Binder edits against a putative HhH-GPD family protein

The target is a putative HhH-GPD family protein from Actinomycetota.

Target sequence: MPATLRLTGDAETDELLSRDPFALLTGMLLDQQIAMEVAFAGPRKIADRMAGFSVTKIAESDEDEFVELCVRKPAIHRYGASMARRVHTLARYVVDNYDGAAERIWREGDPDGAEVLKRLKSLPGFGDQKARIFLALLGKQLGVRPAGWREAAGSYGEADSHRSIADVTDAETLAKVREFKKAAKAAK

Starting minibinder sequence: MIKKLRMKDYRHESPREDSPMVVLIDEDGNEVSAKGLDPSNREEYERFVEKNFGFLSDEEKEKVVKAIDEFFDDDDYYEEDEEDYSTDYDLE

Backbone model:
């Protein structure tokens, strides 16, 4: 049975995130300055407005038209236009560098965890934190476990933790991750 | 000398004109700020800093760009309906 993500609590949204690697990357890209479950609902908003979710359709779309779709209420992000441009840029990058197959980032050439981390950090909009969290998500929830993936993910790879979206599997774990992030923010 | 950068959200009437305000705070608490940051990539942050904070040294400009870059790669907690927030970065 393939892994089924439960990041947002909406069955159709979580199904999209589970089957489409670029949708999952898009949720991670949007996961800033808004609640994480709102960020991961963004791909479904795009899917509804474009009659399906496709990295190739996004990459080939007119950027300004794509921005228009993304800023319709409810917008995909509080920085709607700017984040839409980031999604479009990321889609073009995946088409240009991975032939539109986002899963090649962690599969092409059978890379180890350090190499996957390097590739994730090369994605537009992905810095060290997003890359490590996404690698942890791949290993913890999607069974993608290149050699050394836990070490490459750093603290986000820690077993039995509630540090990030990588640890969210239901409403209980979502609440625990929210509490962890809230405490970490308060600690500065 | 610039001591702190504050990324300050403010209410937008249009999502097409959205981005946080960048506030620089010196050792004496004096503030200078600019709007219009394009958060698309680091090159845009560099242009923004050069345009709006050209008086900074090259070292200071790099610290500001780095803090902006870190802001857009953070994993902080946010309420679903949070609107007005402020995030501070020490530049020292």
């Amino acid at each position: 049975m393939p892994a089924t993500l439960r990041l947002t609590g909406d069955a159709e949204t979580d199904e999209l995130l589970s089957r489409d690697p670029f949708a999952l990357l898009t949720g991670m890209l949007l996961d800033q300055q808004i609640a994480m479950e709102v960020a991961f609902a963004g791909p479904r908003k795009i899917a509804d407005r474009m009659a399906g979710f496709s990295v190739t359709k996004i990459a080939e779309s007119d950027e300004d038209e794509f921005v228009e779709l993304c800023v319709r209420k409810p917008a995909i992000h509080r920085y709607g236009a700017s984040m839409a441009r980031r999604v479009h840029t990321l889609a073009r990058y995946v088409v240009d560098n991975y032939d539109g197959a986002a899963e090649r980032i962690w599969r092409e050439g059978d890379p180890d965890g350090a190499e996957v981390l390097k590739r994730l950090k090369s994605l537009p909009g992905f810095g060290d934190q997003k890359a490590r969290i996404f690698l942890a998500l791949l290993g913890k929830q999607l069974g993608v476990r290149p050699a050394g993936w836990r070490e490459a993910a750093g603290s986000y790879g820690e077993a039995d933790s509630h540090r990030s979206i990588a640890d969210v599997t239901d409403a209980e774990t979502l609440a625990k991750v929210r509490e962890f992030k809230k405490a970490a923010k308060a600690a500065k | 000398m610039i001591k702190k950068l504050r990324m300050k959200d403010y209410r937008h009437e249009s999502p097409r004109e959205d981005s946080p305000m960048v506030v620089l705070i010196d050792e004496d608490g004096n503030e200078v700020s600019a709007k219009g940051l394009d958060p698309s990539n680091r090159e845009e942050y560099e242009r923004f800093v050069e345009k709006n904070f050209g008086f900074l040294s090259d070292e200071e400009k790099e610290k500001v760009v780095k803090a902006i870059d870190e802001f857009f790669d953070d994993d902080d907690y946010y309420e679903e309906d949070e609107e007005d927030y402020s995030t501070d970065y020490d530049l020292e």

All structures and binding outcomes here are computational predictions, and none has been measured.

What does R16K + Y78D, a pair of loop edits, do to the starting design?

Result: Computed binding goes down, so the start remains the incumbent, the best design so far, on which each step is made. Binder Arg16 forms a salt bridge with target Glu68, which lysine fails to keep despite its positive charge. Binder Tyr78 rests against target Gln33 and Ile34, while the smaller aspartate finds no steady partner. Either loss could be responsible.

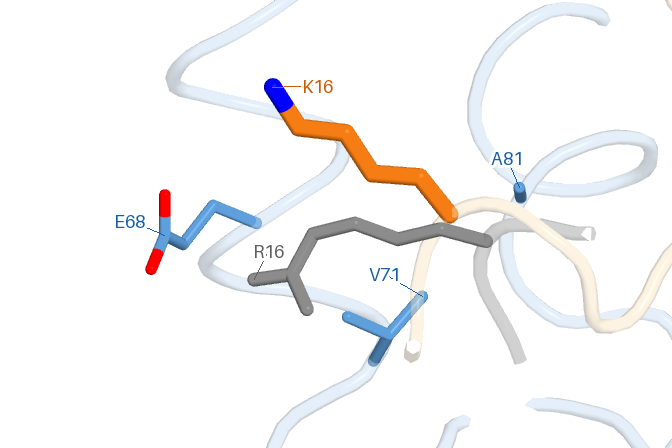
R16K near target Glu68, Val71 and Ala81, with the old side chain gray, the new one orange and target residues blue. In every panel, a dashed line is a polar contact in that particular model; the discussion ignores those that don't recur across predictions.

How does the loop edit Y77V fare?

Result: The variant is expected to be a weaker binder. Binder Tyr77 lies against Arg178, Lys181 and Lys182 on a target helix, and its backbone hydrogen-bonds to Lys185. Valine only grazes target Lys181 and Lys185, probably because it is too small to cover these long side chains as a ring can.

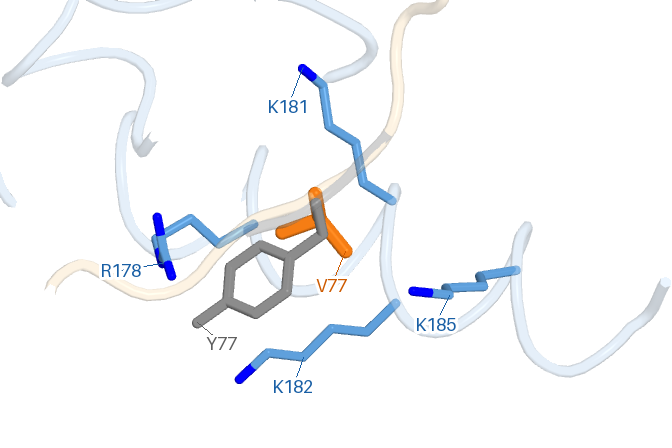
Y77V beside target Arg178, Lys181, Lys182 and Lys185.

What happens with S40V, in another loop?

Result: Computed binding goes up, and S40V joins the incumbent. The binder's serine lightly touches target Arg85 and Arg86, and valine makes similarly faint contact with Ser82 and Arg86. These contacts do not explain the gain.

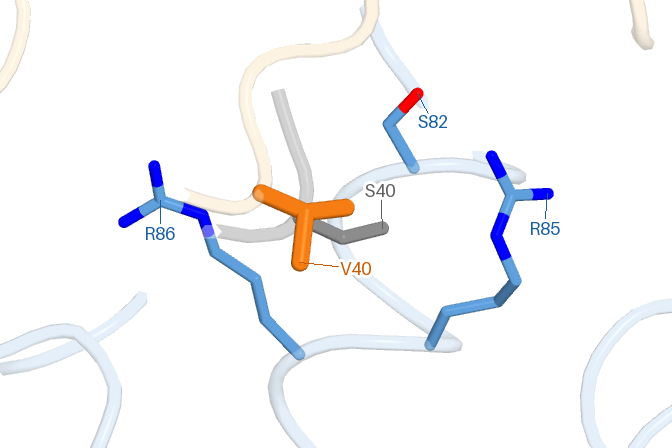
S40V near target Ser82, Arg85 and Arg86.

What does D9E do on the binder's first strand?

Result: It lowers computed binding. Glutamate keeps the salt bridge to target Arg78 and the packing against Tyr79, but loses the hydrogen bond to that tyrosine. The extra carbon seems to misplace the carboxylate.

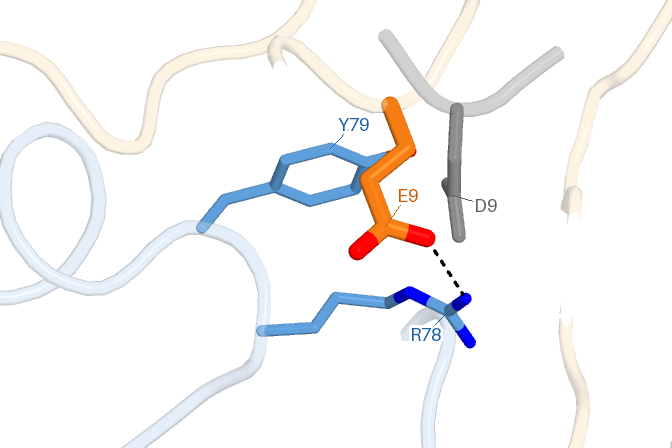
D9E beside target Arg78 and Tyr79.

What follows from D73S, in the binder's second helix?

Result: Computed binding falls sharply. Binder Asp73 hydrogen-bonds to the backbone of target Gly127, Asp128, Gln129 and Lys130, where a helix begins. Such sites expose amide groups that suit a carboxylate, and short, neutral serine is probably a poor substitute. The variant cannot be placed reliably, so its contacts are unknown.

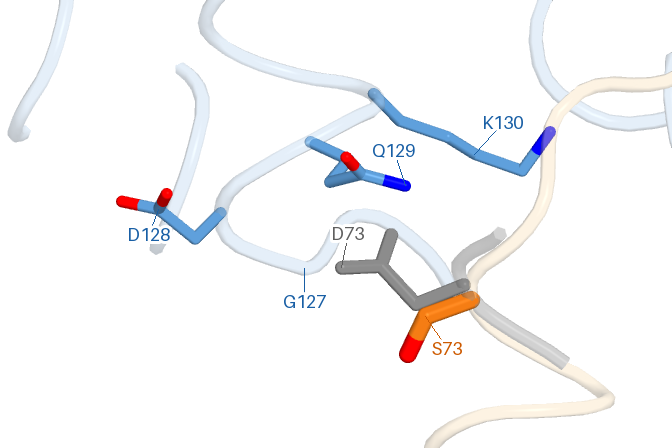
D73S laid onto the earlier design's pose, with target Gly127 through Lys130.

And D73Y at the same position?

Result: A weaker binder is expected. Tyrosine packs against and hydrogen-bonds to target Gln129, but the backbone network disappears and the binder shifts. Binder Asp75 also leaves target Ile133. New contacts around target Arg78 to Gly80 apparently do not compensate.

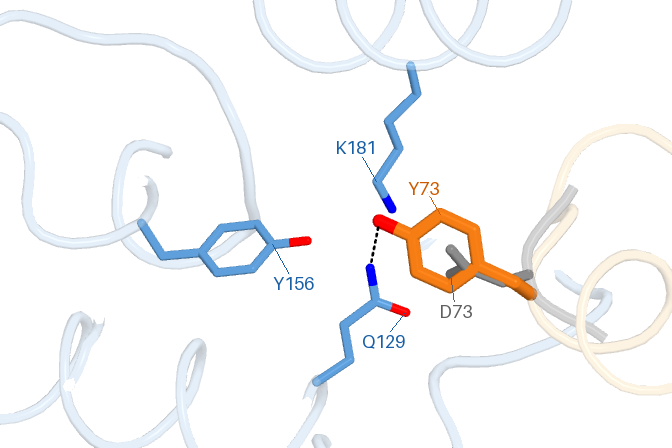
D73Y with target Gln129, Tyr156 and Lys181, the old binder laid onto the new pose.

What is the effect of removing two loop charges with D18N + D74S?

Result: Computed binding rises, and both edits are carried forward. Both positions only brush the target, before and after. Nearby, however, binder Asp76 gains a backbone hydrogen bond with target Gln33, binder Tyr77 packs against that glutamine, and binder Asp75 against target Lys181. The loop may settle better, though neither edit can be credited alone.

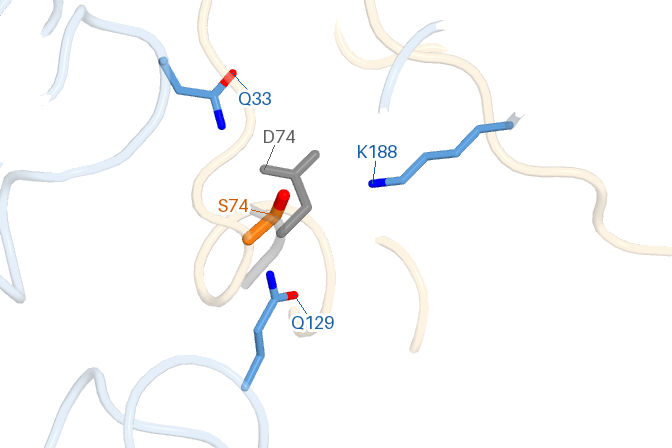
D74S near target Gln33, Gln129 and Lys188.

How does D9E + Y78D compare with this incumbent?

Result: It is expected to bind more weakly. Binder Glu9 gains a salt bridge to target Arg78 but again lacks the hydrogen bond to Tyr79. Binder position 78 trades packing against target Gln33, Arg78 and Lys185 for glancing contacts. D9E was unfavorable alone, so the share owed to Y78D is unclear.

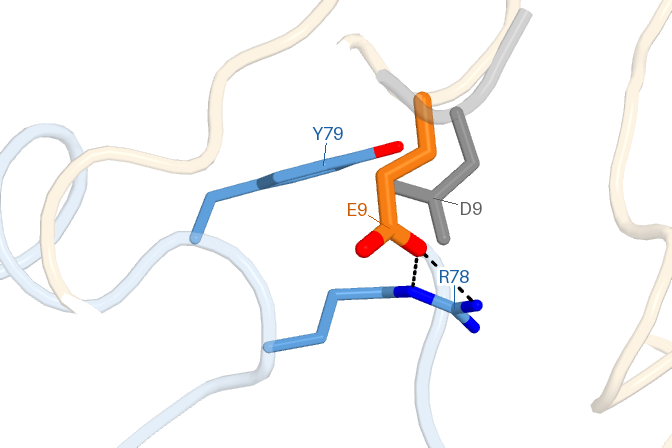
D9E with target Arg78 and Tyr79.

What does a loop proline, H12P, do?

Result: A stronger binder is expected, and the edit is kept. The binder's histidine has no steady target contact, and proline only skims target Arg78. Binder Pro15, though, now nestles against target Ala75 and Arg78 and forms a backbone hydrogen bond with Gly80. Proline restricts the backbone and may favor this loop shape.

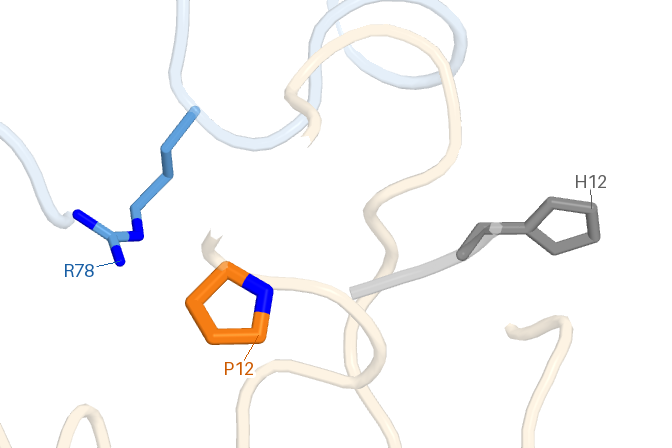
H12P near target Arg78, the old binder laid onto the new pose.

What about shortening two loop side chains with R16T + E79D?

Result: Computed binding drops. Binder position 16 loses its salt bridge to target Glu68 and most of its contact with Val71. Binder Glu79 pairs with target Arg178 and Lys182, whereas aspartate, presumably too short, holds neither. The step does not separate these losses.

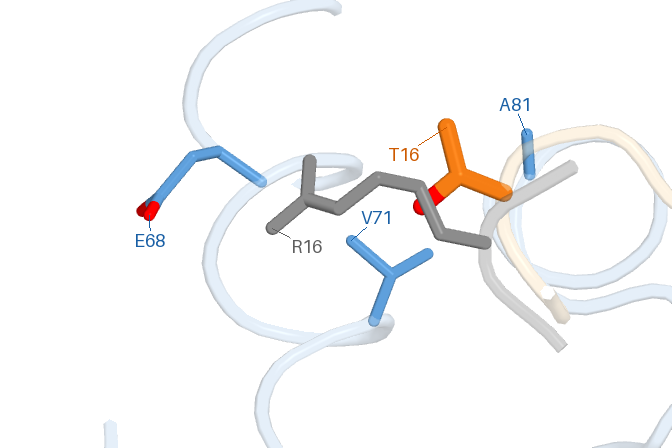
R16T near target Glu68, Val71 and Ala81.

Where does R16I + N18D lead?

Result: Computed binding goes down steeply. Binder Ile16 holds neither target Glu68 nor Val71. In the incumbent, binder Asn18 hydrogen-bonds to the backbone of target Arg78 and leans on Tyr79, but aspartate barely reaches them. Binder Pro15 also loses its contacts, suggesting that the pair of edits loosens the whole loop.

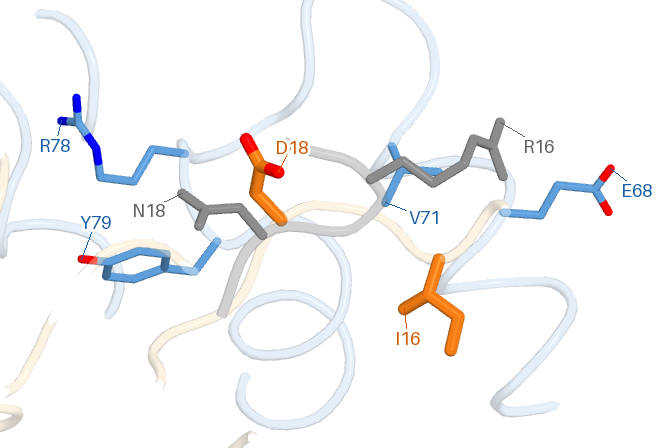
R16I + N18D with target Glu68, Val71, Arg78 and Tyr79.

What happens when D75L makes a loop position hydrophobic?

Result: The variant is expected to be a much weaker binder. Although close to the like charge of target Asp31, binder Asp75 forms a salt bridge with target Lys181, hydrogen-bonds to Gln129 and touches Ile133. Leucine's side chain cannot supply those polar bonds, a likely cause, although the variant's placement is too uncertain to show its contacts.

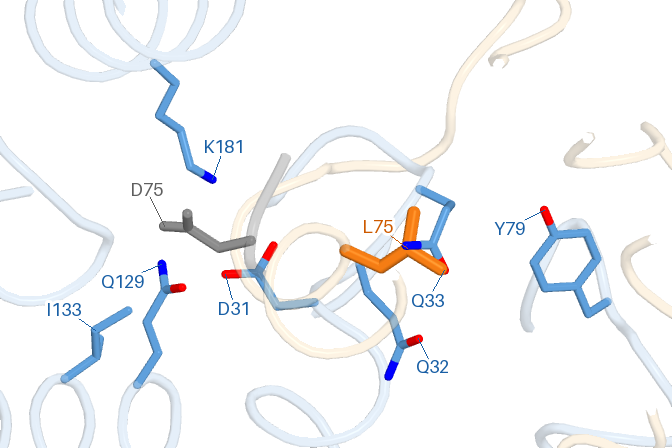
D75L laid onto the earlier design's pose, with target residues including Asp31, Gln129, Ile133 and Lys181.

How does the design respond to P39D?

Result: Computed binding is about level, and the incumbent stays. Binder Pro39, in a loop, sits against target Ser82 and Arg86, with a backbone hydrogen bond to the latter. Aspartate instead forms a salt bridge with target Arg85, apparently an even trade.

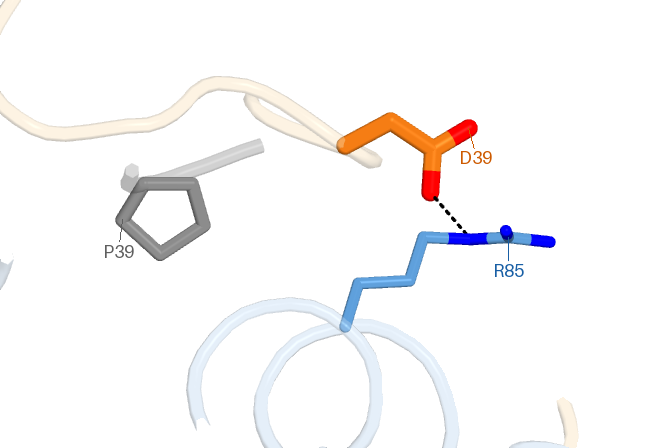
P39D beside target Arg85, the old binder laid onto the new pose.

What does a larger ring, F72W, do in the second helix?

Result: Computed binding hardly changes, and the edit is not kept. Binder Trp72 preserves the backbone hydrogen bond to target Gln32 and the packing against Met83 and Arg86, and adds contact with Tyr79. Among other shifts, binder Tyr45 loses its hydrogen bond to target Arg86, perhaps offsetting that addition.

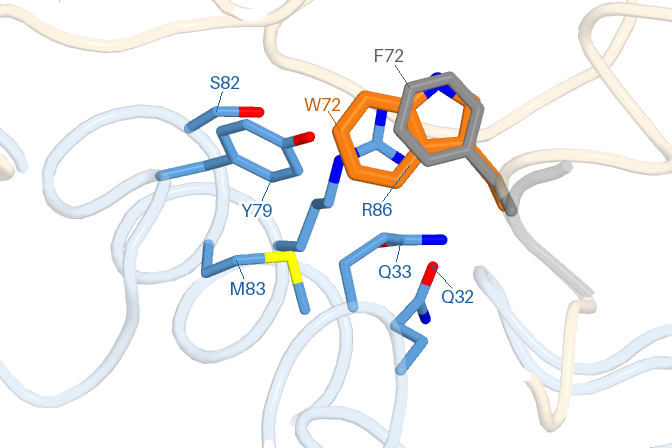
F72W among target Gln32, Tyr79, Met83 and Arg86.

How does D73Q fare?

Result: A far weaker binder is expected. Of the target backbone from Gly127 to Lys130, glutamine bonds only to Gly127. Binder Phe72 also loses target Met83, and binder Asp75 loses target Ile133. A longer, neutral side chain seems to disturb its neighbors as well as its own site.

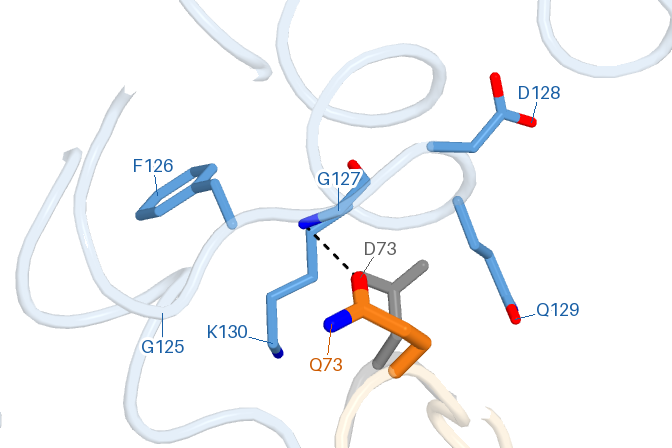
D73Q beside target Gly125 through Lys130.

What is the outcome of the loop edit D76P?

Result: Computed binding declines. Binder Asp76 has a backbone hydrogen bond with target Gln33, contact with Lys185 and a salt bridge to Lys188. Proline keeps none of these, plausibly because it lacks both the charge and a backbone amide hydrogen.

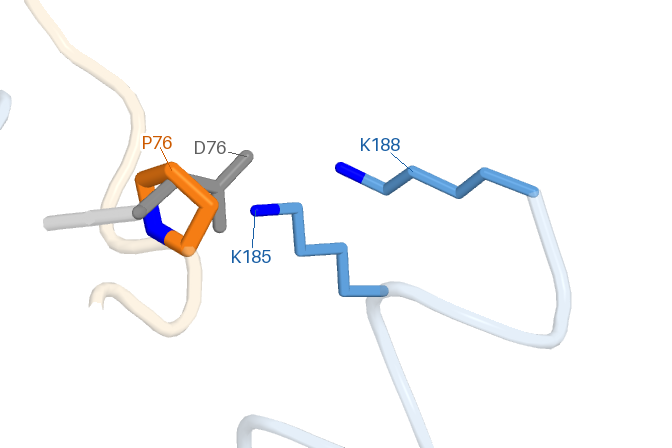
D76P near target Lys185 and Lys188.

What if D73N swaps the acid for an amide of similar size?

Result: Computed binding goes down. Binder Asn73 bonds to the backbone of target Gly127 but not to Asp128, Gln129 or Lys130. Since size barely changes, the charged carboxylate itself appears to matter.

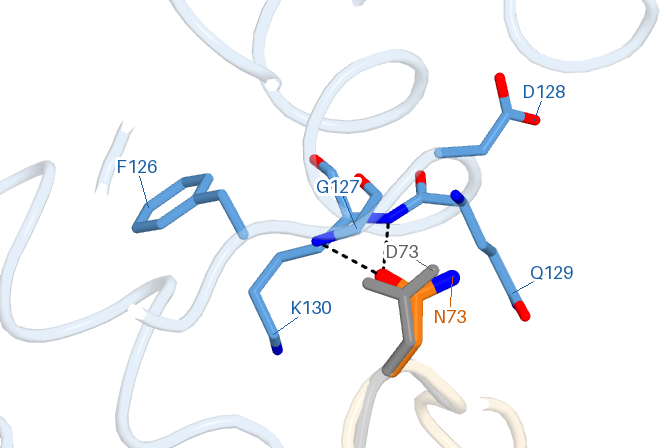
D73N beside target Phe126 through Lys130.

What comes of changing loop charges with R16E + D38Q?

Result: Expected binding is about the same, and the incumbent stands. Binder Glu16 loses the salt bridge to target Glu68 but still rests on Val71. Binder Gln38 replaces a salt bridge to target Arg85 with a hydrogen bond and adds contact with Ser82. Either the Glu68 bridge is dispensable or D38Q makes up for it.

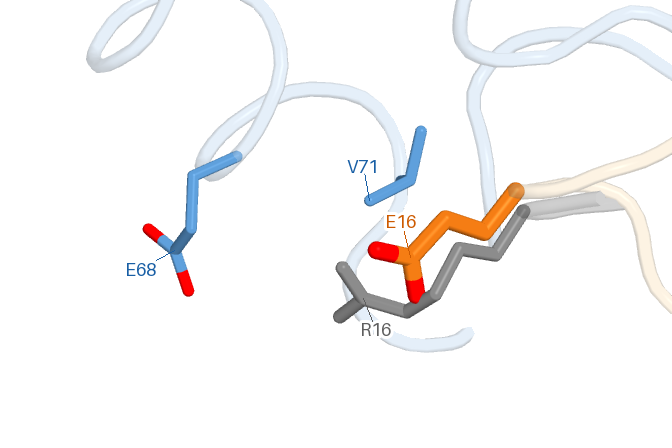
R16E near target Glu68 and Val71.

Which design is best overall?

The design carrying H12P + D18N + S40V + D74S is expected to be a much stronger binder than the start, and its interface is predicted with confidence.

Final sequence: MIKKLRMKDYRPESPRENSPMVVLIDEDGNEVSAKGLDPVNREEYERFVEKNFGFLSDEEKEKVVKAIDEFFDSDDYYEEDEEDYSTDYDLE

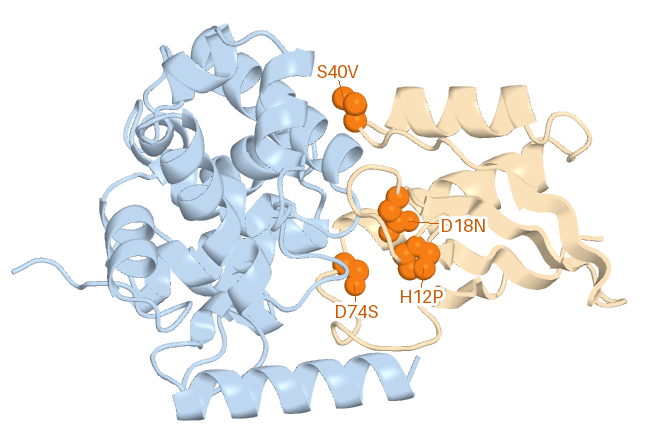
The final complex, with the target pale blue, the binder pale orange and side chains that differ from the start as orange spheres.

What does this target want from a binder?

Above all, the predictions favor precisely placed aspartates. Binder Asp73 caps the target helix following Gly127, and serine, tyrosine, glutamine and asparagine all fall short there. Binder Asp75 pairs with target Lys181, binder Asp76 links target Gln33 and Lys188, and binder Asp9 has the length to bond with target Tyr79. They also favor a broad ring at binder position 77, against the target's basic helix, and possibly at 78, which changed only alongside other edits.

In the binder's loops, the predictions prefer Pro12, Val40 and the neutral pair Asn18 and Ser74, whose benefits may be largely indirect. They tolerate F72W, P39D and R16E + D38Q without rewarding them. They argue against leucine at binder position 75, proline at 76, valine at 77 and glutamate at 9. Lysine, threonine and isoleucine at binder position 16 also warrant caution, though each was tried only with a second edit.